Client: The target is the Nmd3 N-terminal domain-containing protein from Candidatus Woesearchaeota archaeon.

Target: MKTNYKKLTFARPNYYQGVLQLRDINDEISSFVLNQIRKNGTVAITKTVKLANGVDLYLTSQKFIRTLGKKLKDSYGGGLKISSKLHTRKQGKDLYRINVLFRLPKYKKGDIVSVRGDKVKLTNVGNRIFGKNLKTGRKITIRSSDLNRD

Starting minibinder: QKRESEKATMEIFLFVLPQRLDLALKFSKDDPDDAKLAVEALRSFLKESPKQLDSSFKRPMRDIMKDYAKLFGPFGFDAFKKFLEELEEEFFDQ

In silico complex, binder last:
């Protein structure tokens, strides 16, 4: 297999601007993430840390990480947590790293779940979770505390 | 669910391997200290790979390593080529 990768422009092999933490993902999510990295063409993964239920990707672009996290949440729903941490202090300047955690939801659009004893068909799983009560036909907003999947 | 997440993670590692090797190549030409960092990052990456590889994952990674070893041989990166061959034996033949 031959590689024809674009030249990498960052100064050090361990350079990064943040970490994308992926949890409970499947093949669809990994393909989505890798396709986004490939389409970008300039962001690189400079460190990969395997966990029992996920993987951390150290990436060279903070903007890319933030945007990809939002795309994941919008497309697949689930948990999205964004934070910044002071990484180091260099010549009087604070250098921050972004941390974006995405957890794939246990639920998806079309699933039927129990919400306080009623069966509810999920109609949206993204930034907001909506469902339709199958006995009453009522649309309801679903909070994470309403879900009894675990 | 755990098997599915593990398979997705292995796909990410397979995608990343060529980028890690390109980094090692790039920095091995520029600065010996950066070359050492790049080599250690590659070793750490391989150690983070799933403990039990199936053939659909292990063989493509091995083929990529072999292709890169061929690229380094004639161009004066003998130590790096030897290092890649040692990694192949350590992680893929063992």
């Amino acid at each position: 297999m031959k590689t024809n990768y674009k030249k990498l422009t960052f100064a050090r092999p361990n350079y990064y601007q943040g970490v994308l933490q992926l949890r409970d993902i499947n093949d669809e999510i990994s393909s989505f993430v890798l396709n986004q990295i490939r389409k970008n063409g300039t962001v690189a993964i400079t460190k990969t840390v395997k966990l029992a239920n996920g993987v951390d990707l150290y990436l060279t672009s903070q903007k890319f990480i933030r945007t990809l996290g939002k795309k994941l949440k919008d497309s697949y729903g689930g948990g999205l947590k964004i934070s910044s941490k002071l990484h180091t202090r260099k010549q009087g300047k604070d250098l921050y790293r972004i941390n974006v955690l995405f957890r794939l939801p246990k639920y998806k659009k079309g699933d039927i779940v129990s919400v306080r004893g009623d069966k509810v068909k999920l109609t949206n799983v993204g930034n907001r979770i909506f469902g339709k009560n199958l006995k009453t036909g009522r649309k309801i907003t679903i909070r994470s505390s309403d879900l009894n999947r675990d | 669910q755990k098997r599915e997440s593990e398979k997705a993670t292995m796909e990410i590692f397979l995608f990343v391997l060529p980028q890690r090797l390109d980094l090692a190549l790039k920095f091995s030409k520029d600065d010996p200290d950066d070359a050492k960092l790049a080599v250690e990052a590659l070793r750490s990456f391989l150690k983070e790979s799933p403990k039990q590889l199936d053939s659909s994952f292990k063989r493509p990674m091995r083929d990529i390593m072999k292709d890169y070893a061929k690229l380094f041989g004639p161009f004066g990166f003998d130590a790096f080529k030897k290092f890649l061959e040692e990694l192949e034996e350590e992680f893929f033949d063992q």

Consultant: Each edit's effect is inferred from a modelled complex, so structures and outcomes alike are computed, not measured.

Client: Binder Glu48 hydrogen-bonds to the backbone of target Lys50. What does glutamine in its place do?

Consultant: Predicted binding is essentially unchanged, so the starting design remains the reference. Glutamine keeps that bond and adds one to target Thr48's backbone, suggesting the charge is dispensable.

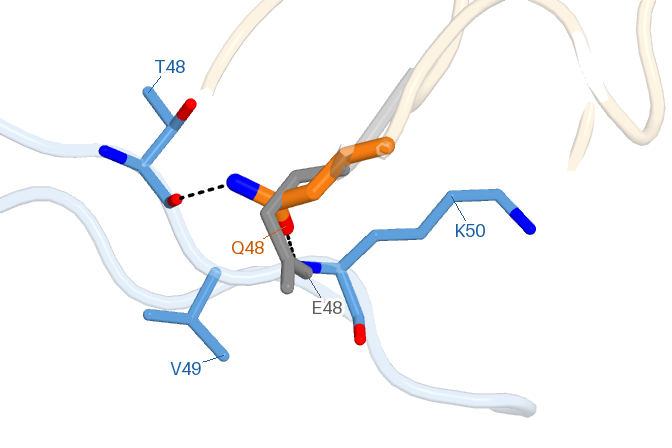
Glutamine (orange) in place of Glu48 (gray), beside target Thr48, Val49 and Lys50 (blue). Throughout, dashed lines are the polar contacts of just the one model drawn; only those that persist from model to model count as bonds in the text.

Client: What about tryptophan in place of Ile12, which touches target Ser30 and Leu34, with arginine in place of Gln19, which bonds to target Ile45's backbone?

Consultant: A large predicted loss, with no reliable placement of the binder. Tryptophan may crowd the site, but either edit could be responsible.

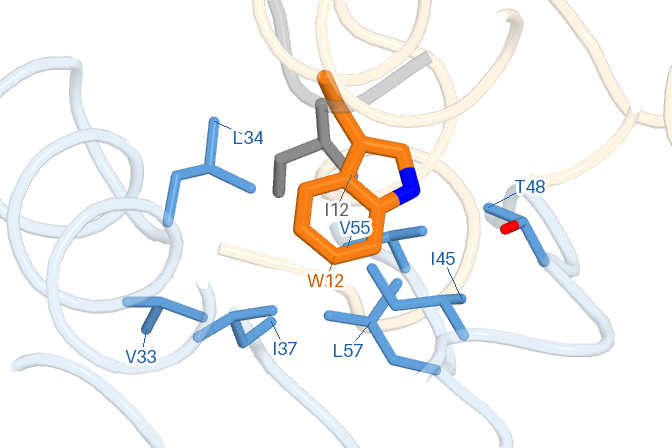
Tryptophan in place of Ile12, overlaid on the reference pose near target Leu34, Ile37 and Leu57.

Client: And tryptophan in place of Glu48, with valine in place of Ser5, which grazes target Ile25 and Asn53?

Consultant: Predicted binding is reduced, and the pose is uncertain. Both edits remove polar groups, but their effects cannot be separated.

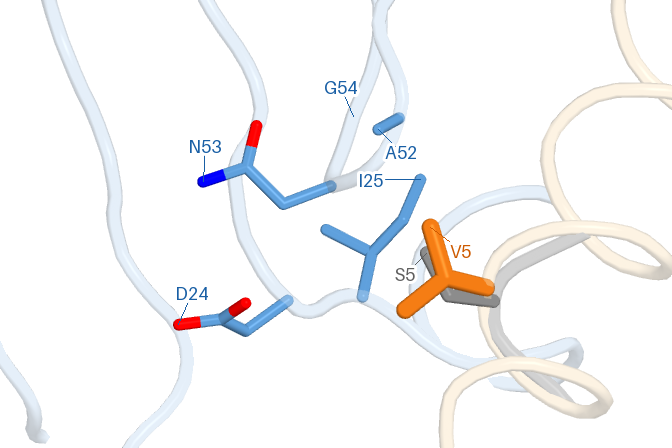
Valine in place of Ser5, near target Ile25 and Asn53.

Client: Proline in place of Glu48, target Lys50's partner?

Consultant: The predicted loss is large, and no dependable complex emerges. Proline cannot supply that hydrogen bond and probably distorts the binder's second helix.

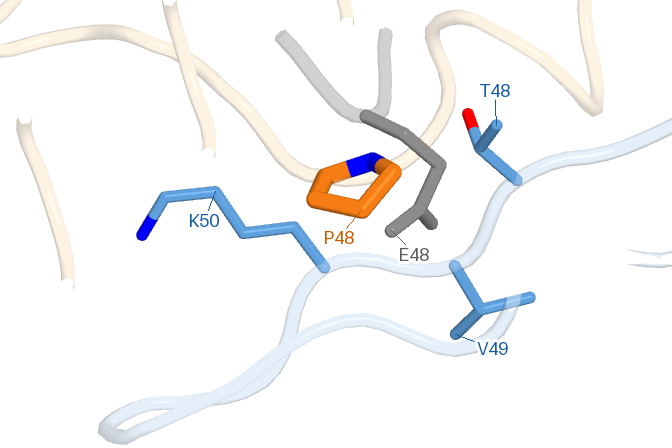
Proline in place of Glu48, near target Thr48 and Lys50.

Client: Suppose tryptophan goes in place of both Glu6 and Glu48, methionine in place of Phe13, and lysine in place of Phe15?

Consultant: Glu6 has no steady partner, Phe13 touches target Thr48 and Lys50, and Phe15 covers target Leu34, Ile37 and Ile45. Predicted binding is reduced, leaving the pose unresolved. Putting charge against that hydrophobic patch is one possible cause.

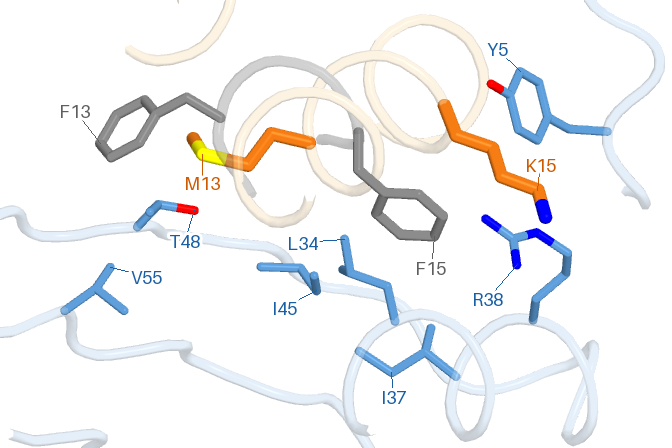
Lysine in place of Phe15 and methionine in place of Phe13, overlaid on the reference pose near target Leu34, Ile45 and Thr48.

Client: Tyrosine alone in place of Glu48, by target Lys50?

Consultant: This mutant shows a predicted loss and no trustworthy pose. The position seems to prefer a flexible polar side chain to a ring.

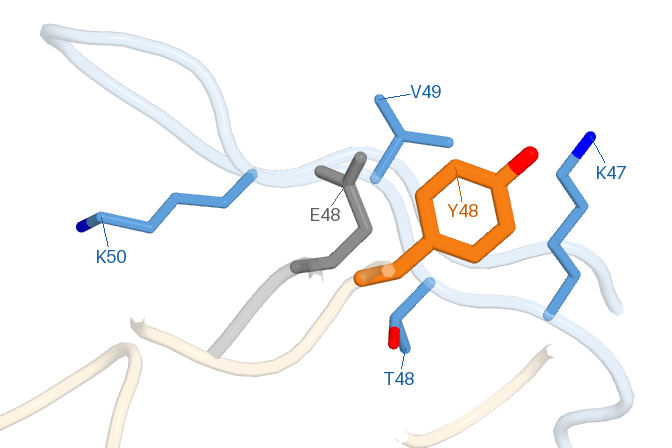
Tyrosine in place of Glu48, near target Lys47 and Lys50.

Client: How about arginine in place of Gln1, tyrosine in place of Glu6, and alanine in place of Leu37 and Ile64?

Consultant: Leu37 brushes target Arg12 and Pro13; the others lack steady contacts. Predicted binding is reduced, with placement unclear. The alanines might loosen the binder's own packing, though no edit is isolated.

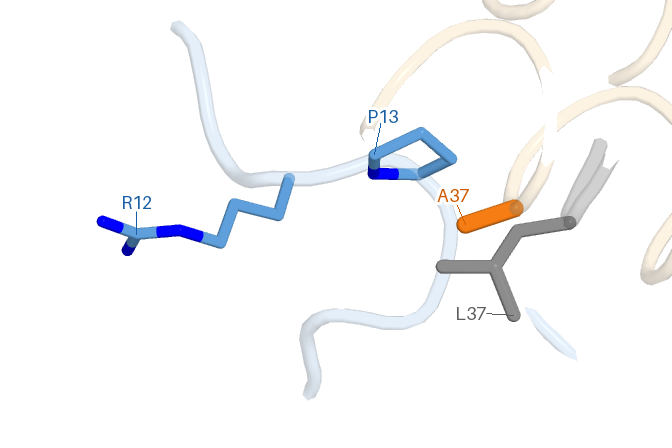
Alanine in place of Leu37, near target Arg12 and Pro13.

Client: Isoleucine in place of Thr9, which rests on target Val55, with arginine in place of Pro18, which grazes target Thr3?

Consultant: Predicted binding is improved, making this mutant the reference. Ile9 reaches target Lys50, Gly54 and Val55, while Arg18 finds no steady partner. Broader nonpolar packing could help, as could removing proline from the first helix.

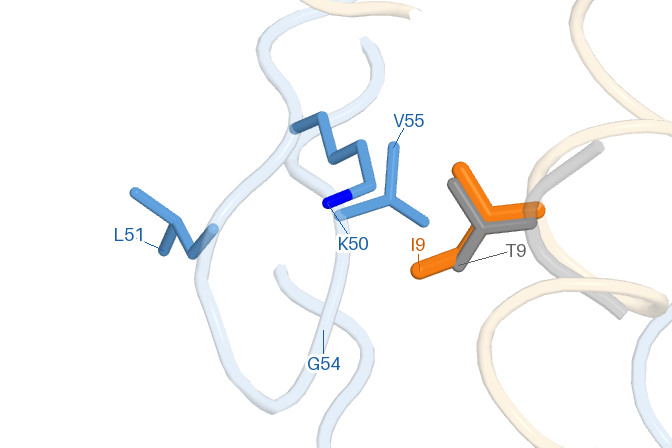
Isoleucine in place of Thr9, near target Lys50, Gly54 and Val55.

Client: Binder Leu23 now lies against target Tyr5 and Phe10. What happens with asparagine in its place?

Consultant: There is a predicted gain, and the edit joins the reference. Asn23 only skims Phe10, so the contacts do not explain it.

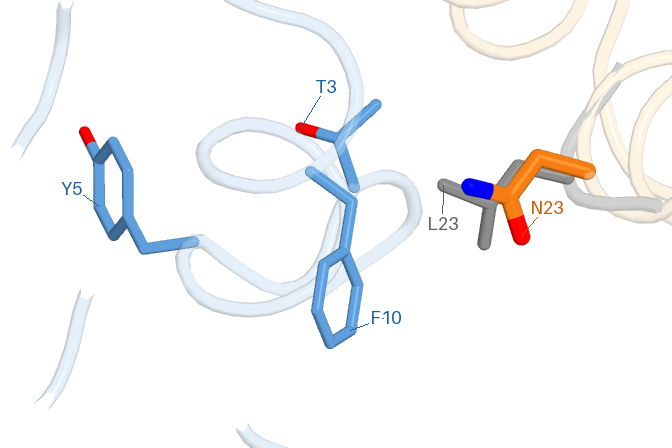
Asparagine in place of Leu23, near target Tyr5 and Phe10.

Client: Asparagine in place of Ser5, now bonded to target Ile25's backbone, with aspartate in place of Ile9, which covers target Val55?

Consultant: Predicted binding is reduced. The pose shifts and the Ile25 bond disappears. Asp9 forms a salt bridge with target Lys50 but leaves Gly54 and Val55, so the charge pair apparently cannot repay what is lost.

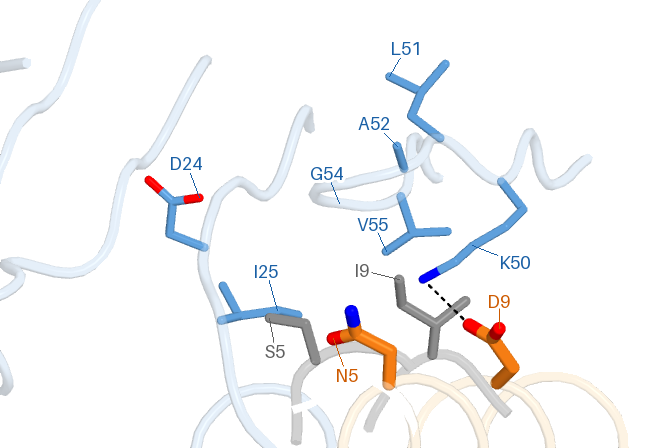
Aspartate in place of Ile9 and asparagine in place of Ser5, near target Ile25, Lys50 and Val55.

Client: What of glycine in place of Lys7, asparagine in place of Glu11, glutamate in place of Asp34, and arginine in place of Phe45?

Consultant: Binder Lys7 pairs with target Asp27, and Glu11 bonds to target Ser30. Asp34 grazes target Lys2 and Lys7, and Phe45 target Thr48. The result is a large predicted loss. Glu34 touches target Lys7, but Arg45 has no steady contact, and the salt bridge and Ser30 bond vanish. Those losses may contribute, as may glycine weakening the helix.

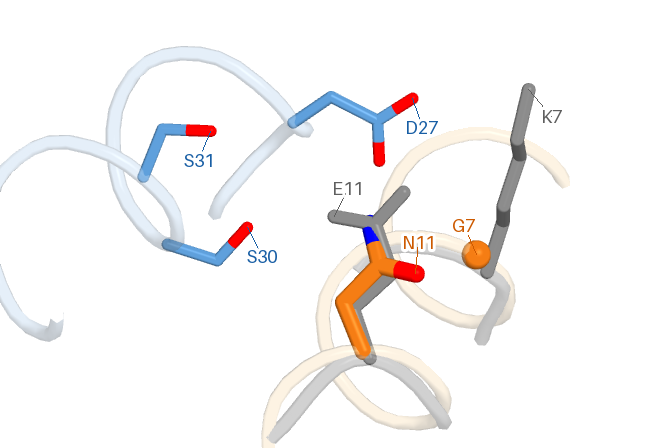
Asparagine in place of Glu11 and glycine in place of Lys7, near target Asp27 and Ser30.

Client: Threonine in place of Val16, which sits against target Ile45?

Consultant: That brings a predicted loss. Threonine is similar in shape and still touches Ile45, so its hydroxyl probably suits this nonpolar spot poorly.

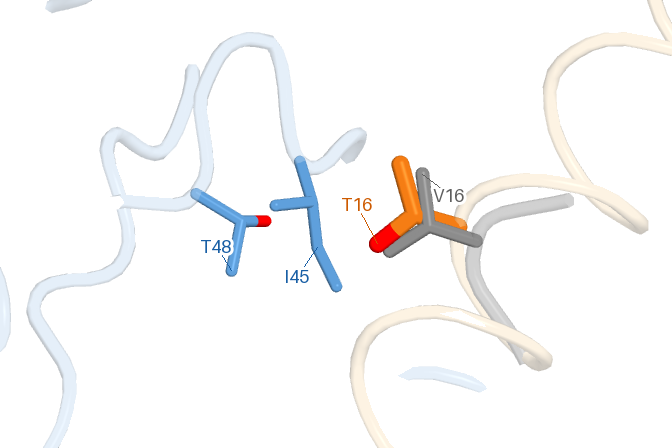
Threonine in place of Val16, near target Ile45 and Thr48.

Client: And arginine in place of Ser5, tyrosine in place of Phe15, glycine in place of Asp22, and lysine in place of Asp34?

Consultant: Ser5 bonds to target Ile25, Phe15 covers the hydrophobic patch, Asp22 has no steady contact, and Asp34 brushes two target lysines. Predicted binding is improved, and all four edits enter the reference. Arg5 bonds to target Ala52's backbone, Tyr15 meets target Leu34, Arg38 and Ile45, Gly22 grazes target Tyr5 and Leu8, and Lys34 touches target Phe10. Binder Gln19 also gains bonds to target Thr9. Removing acids near the target's lysine-rich N-terminal loop may help, but no single edit can take the credit.

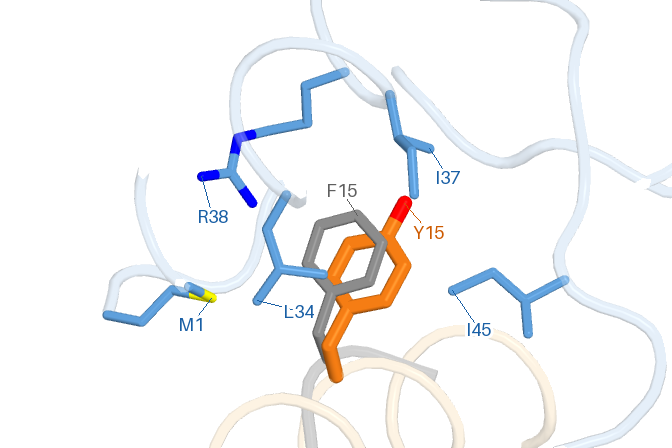
Tyrosine in place of Phe15, near target Leu34, Arg38 and Ile45.

Client: Arginine in place of binder Lys7, the salt-bridge partner of target Asp27?

Consultant: Predicted binding stays about level, and the reference keeps lysine. Arginine preserves the bridge, so either positive side chain seems to serve.

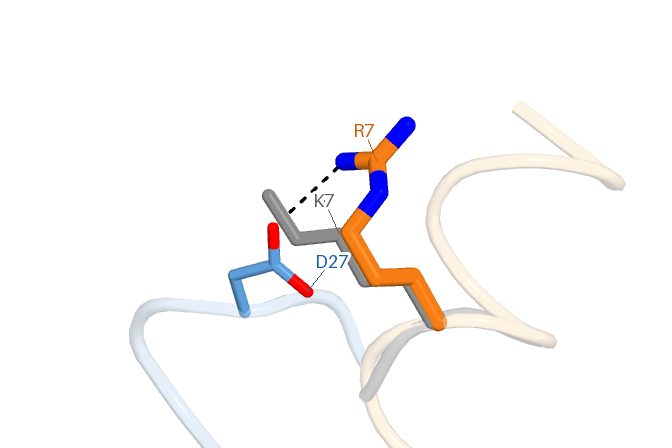
Arginine in place of Lys7, beside target Asp27.

Client: Tyrosine in place of Arg20, which bonds to the backbones of target Ile45 and Thr46, with lysine in place of Asp30, which lacks steady contacts?

Consultant: Predicted binding is reduced. Tyr20 keeps only the Ile45 bond, Lys30 finds no partner, and binder Gln19 loses target Thr9. The thinner hydrogen-bond network is a plausible cause.

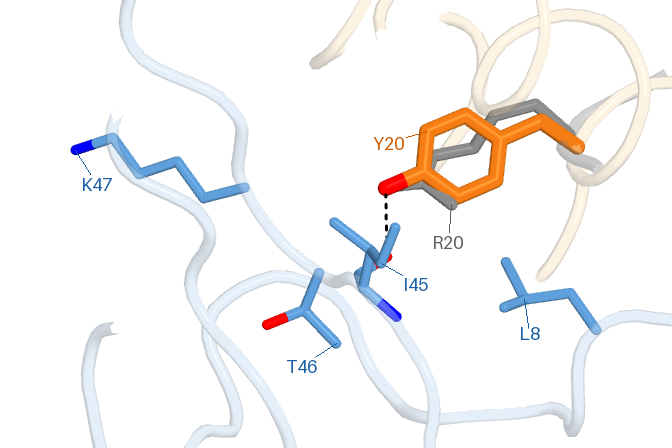
Tyrosine in place of Arg20, near target Ile45 and Thr46.

Client: Which design comes out best?

Consultant: The one carrying Arg5, Ile9, Tyr15, Arg18, Gly22, Asn23 and Lys34. It has a confidently modelled interface and a large predicted gain over the start.

Final design: QKREREKAIMEIFLYVLRQRLGNALKFSKDDPDKAKLAVEALRSFLKESPKQLDSSFKRPMRDIMKDYAKLFGPFGFDAFKKFLEELEEEFFDQ

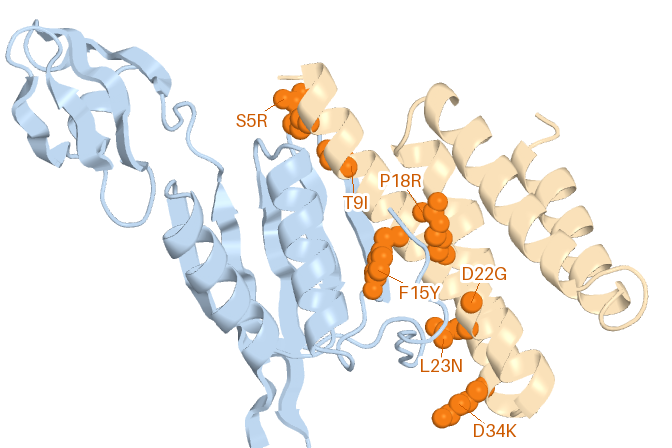
The final complex, with the target pale blue, the binder pale orange and changed side chains as orange spheres.

Client: What does this target want from a binder?

Consultant: The predictions favor a first helix whose largely nonpolar face, Ile9, Ile12, Phe13, Tyr15 and Val16, covers the target around Leu34, Ile45 and Val55. Around that face, they favor a positive residue at binder position 7 for target Asp27, and hydrogen bonds from Glu11, Gln19 and Arg20 to target Ser30, Thr9 and the Ile45–Thr46 backbone, respectively.

They disfavor threonine at binder position 16 and proline or aromatic rings at 48. Less certainly, because those edits come in combinations, they also disfavor charge at 9 or 15, extra bulk at 12, and tyrosine at 20.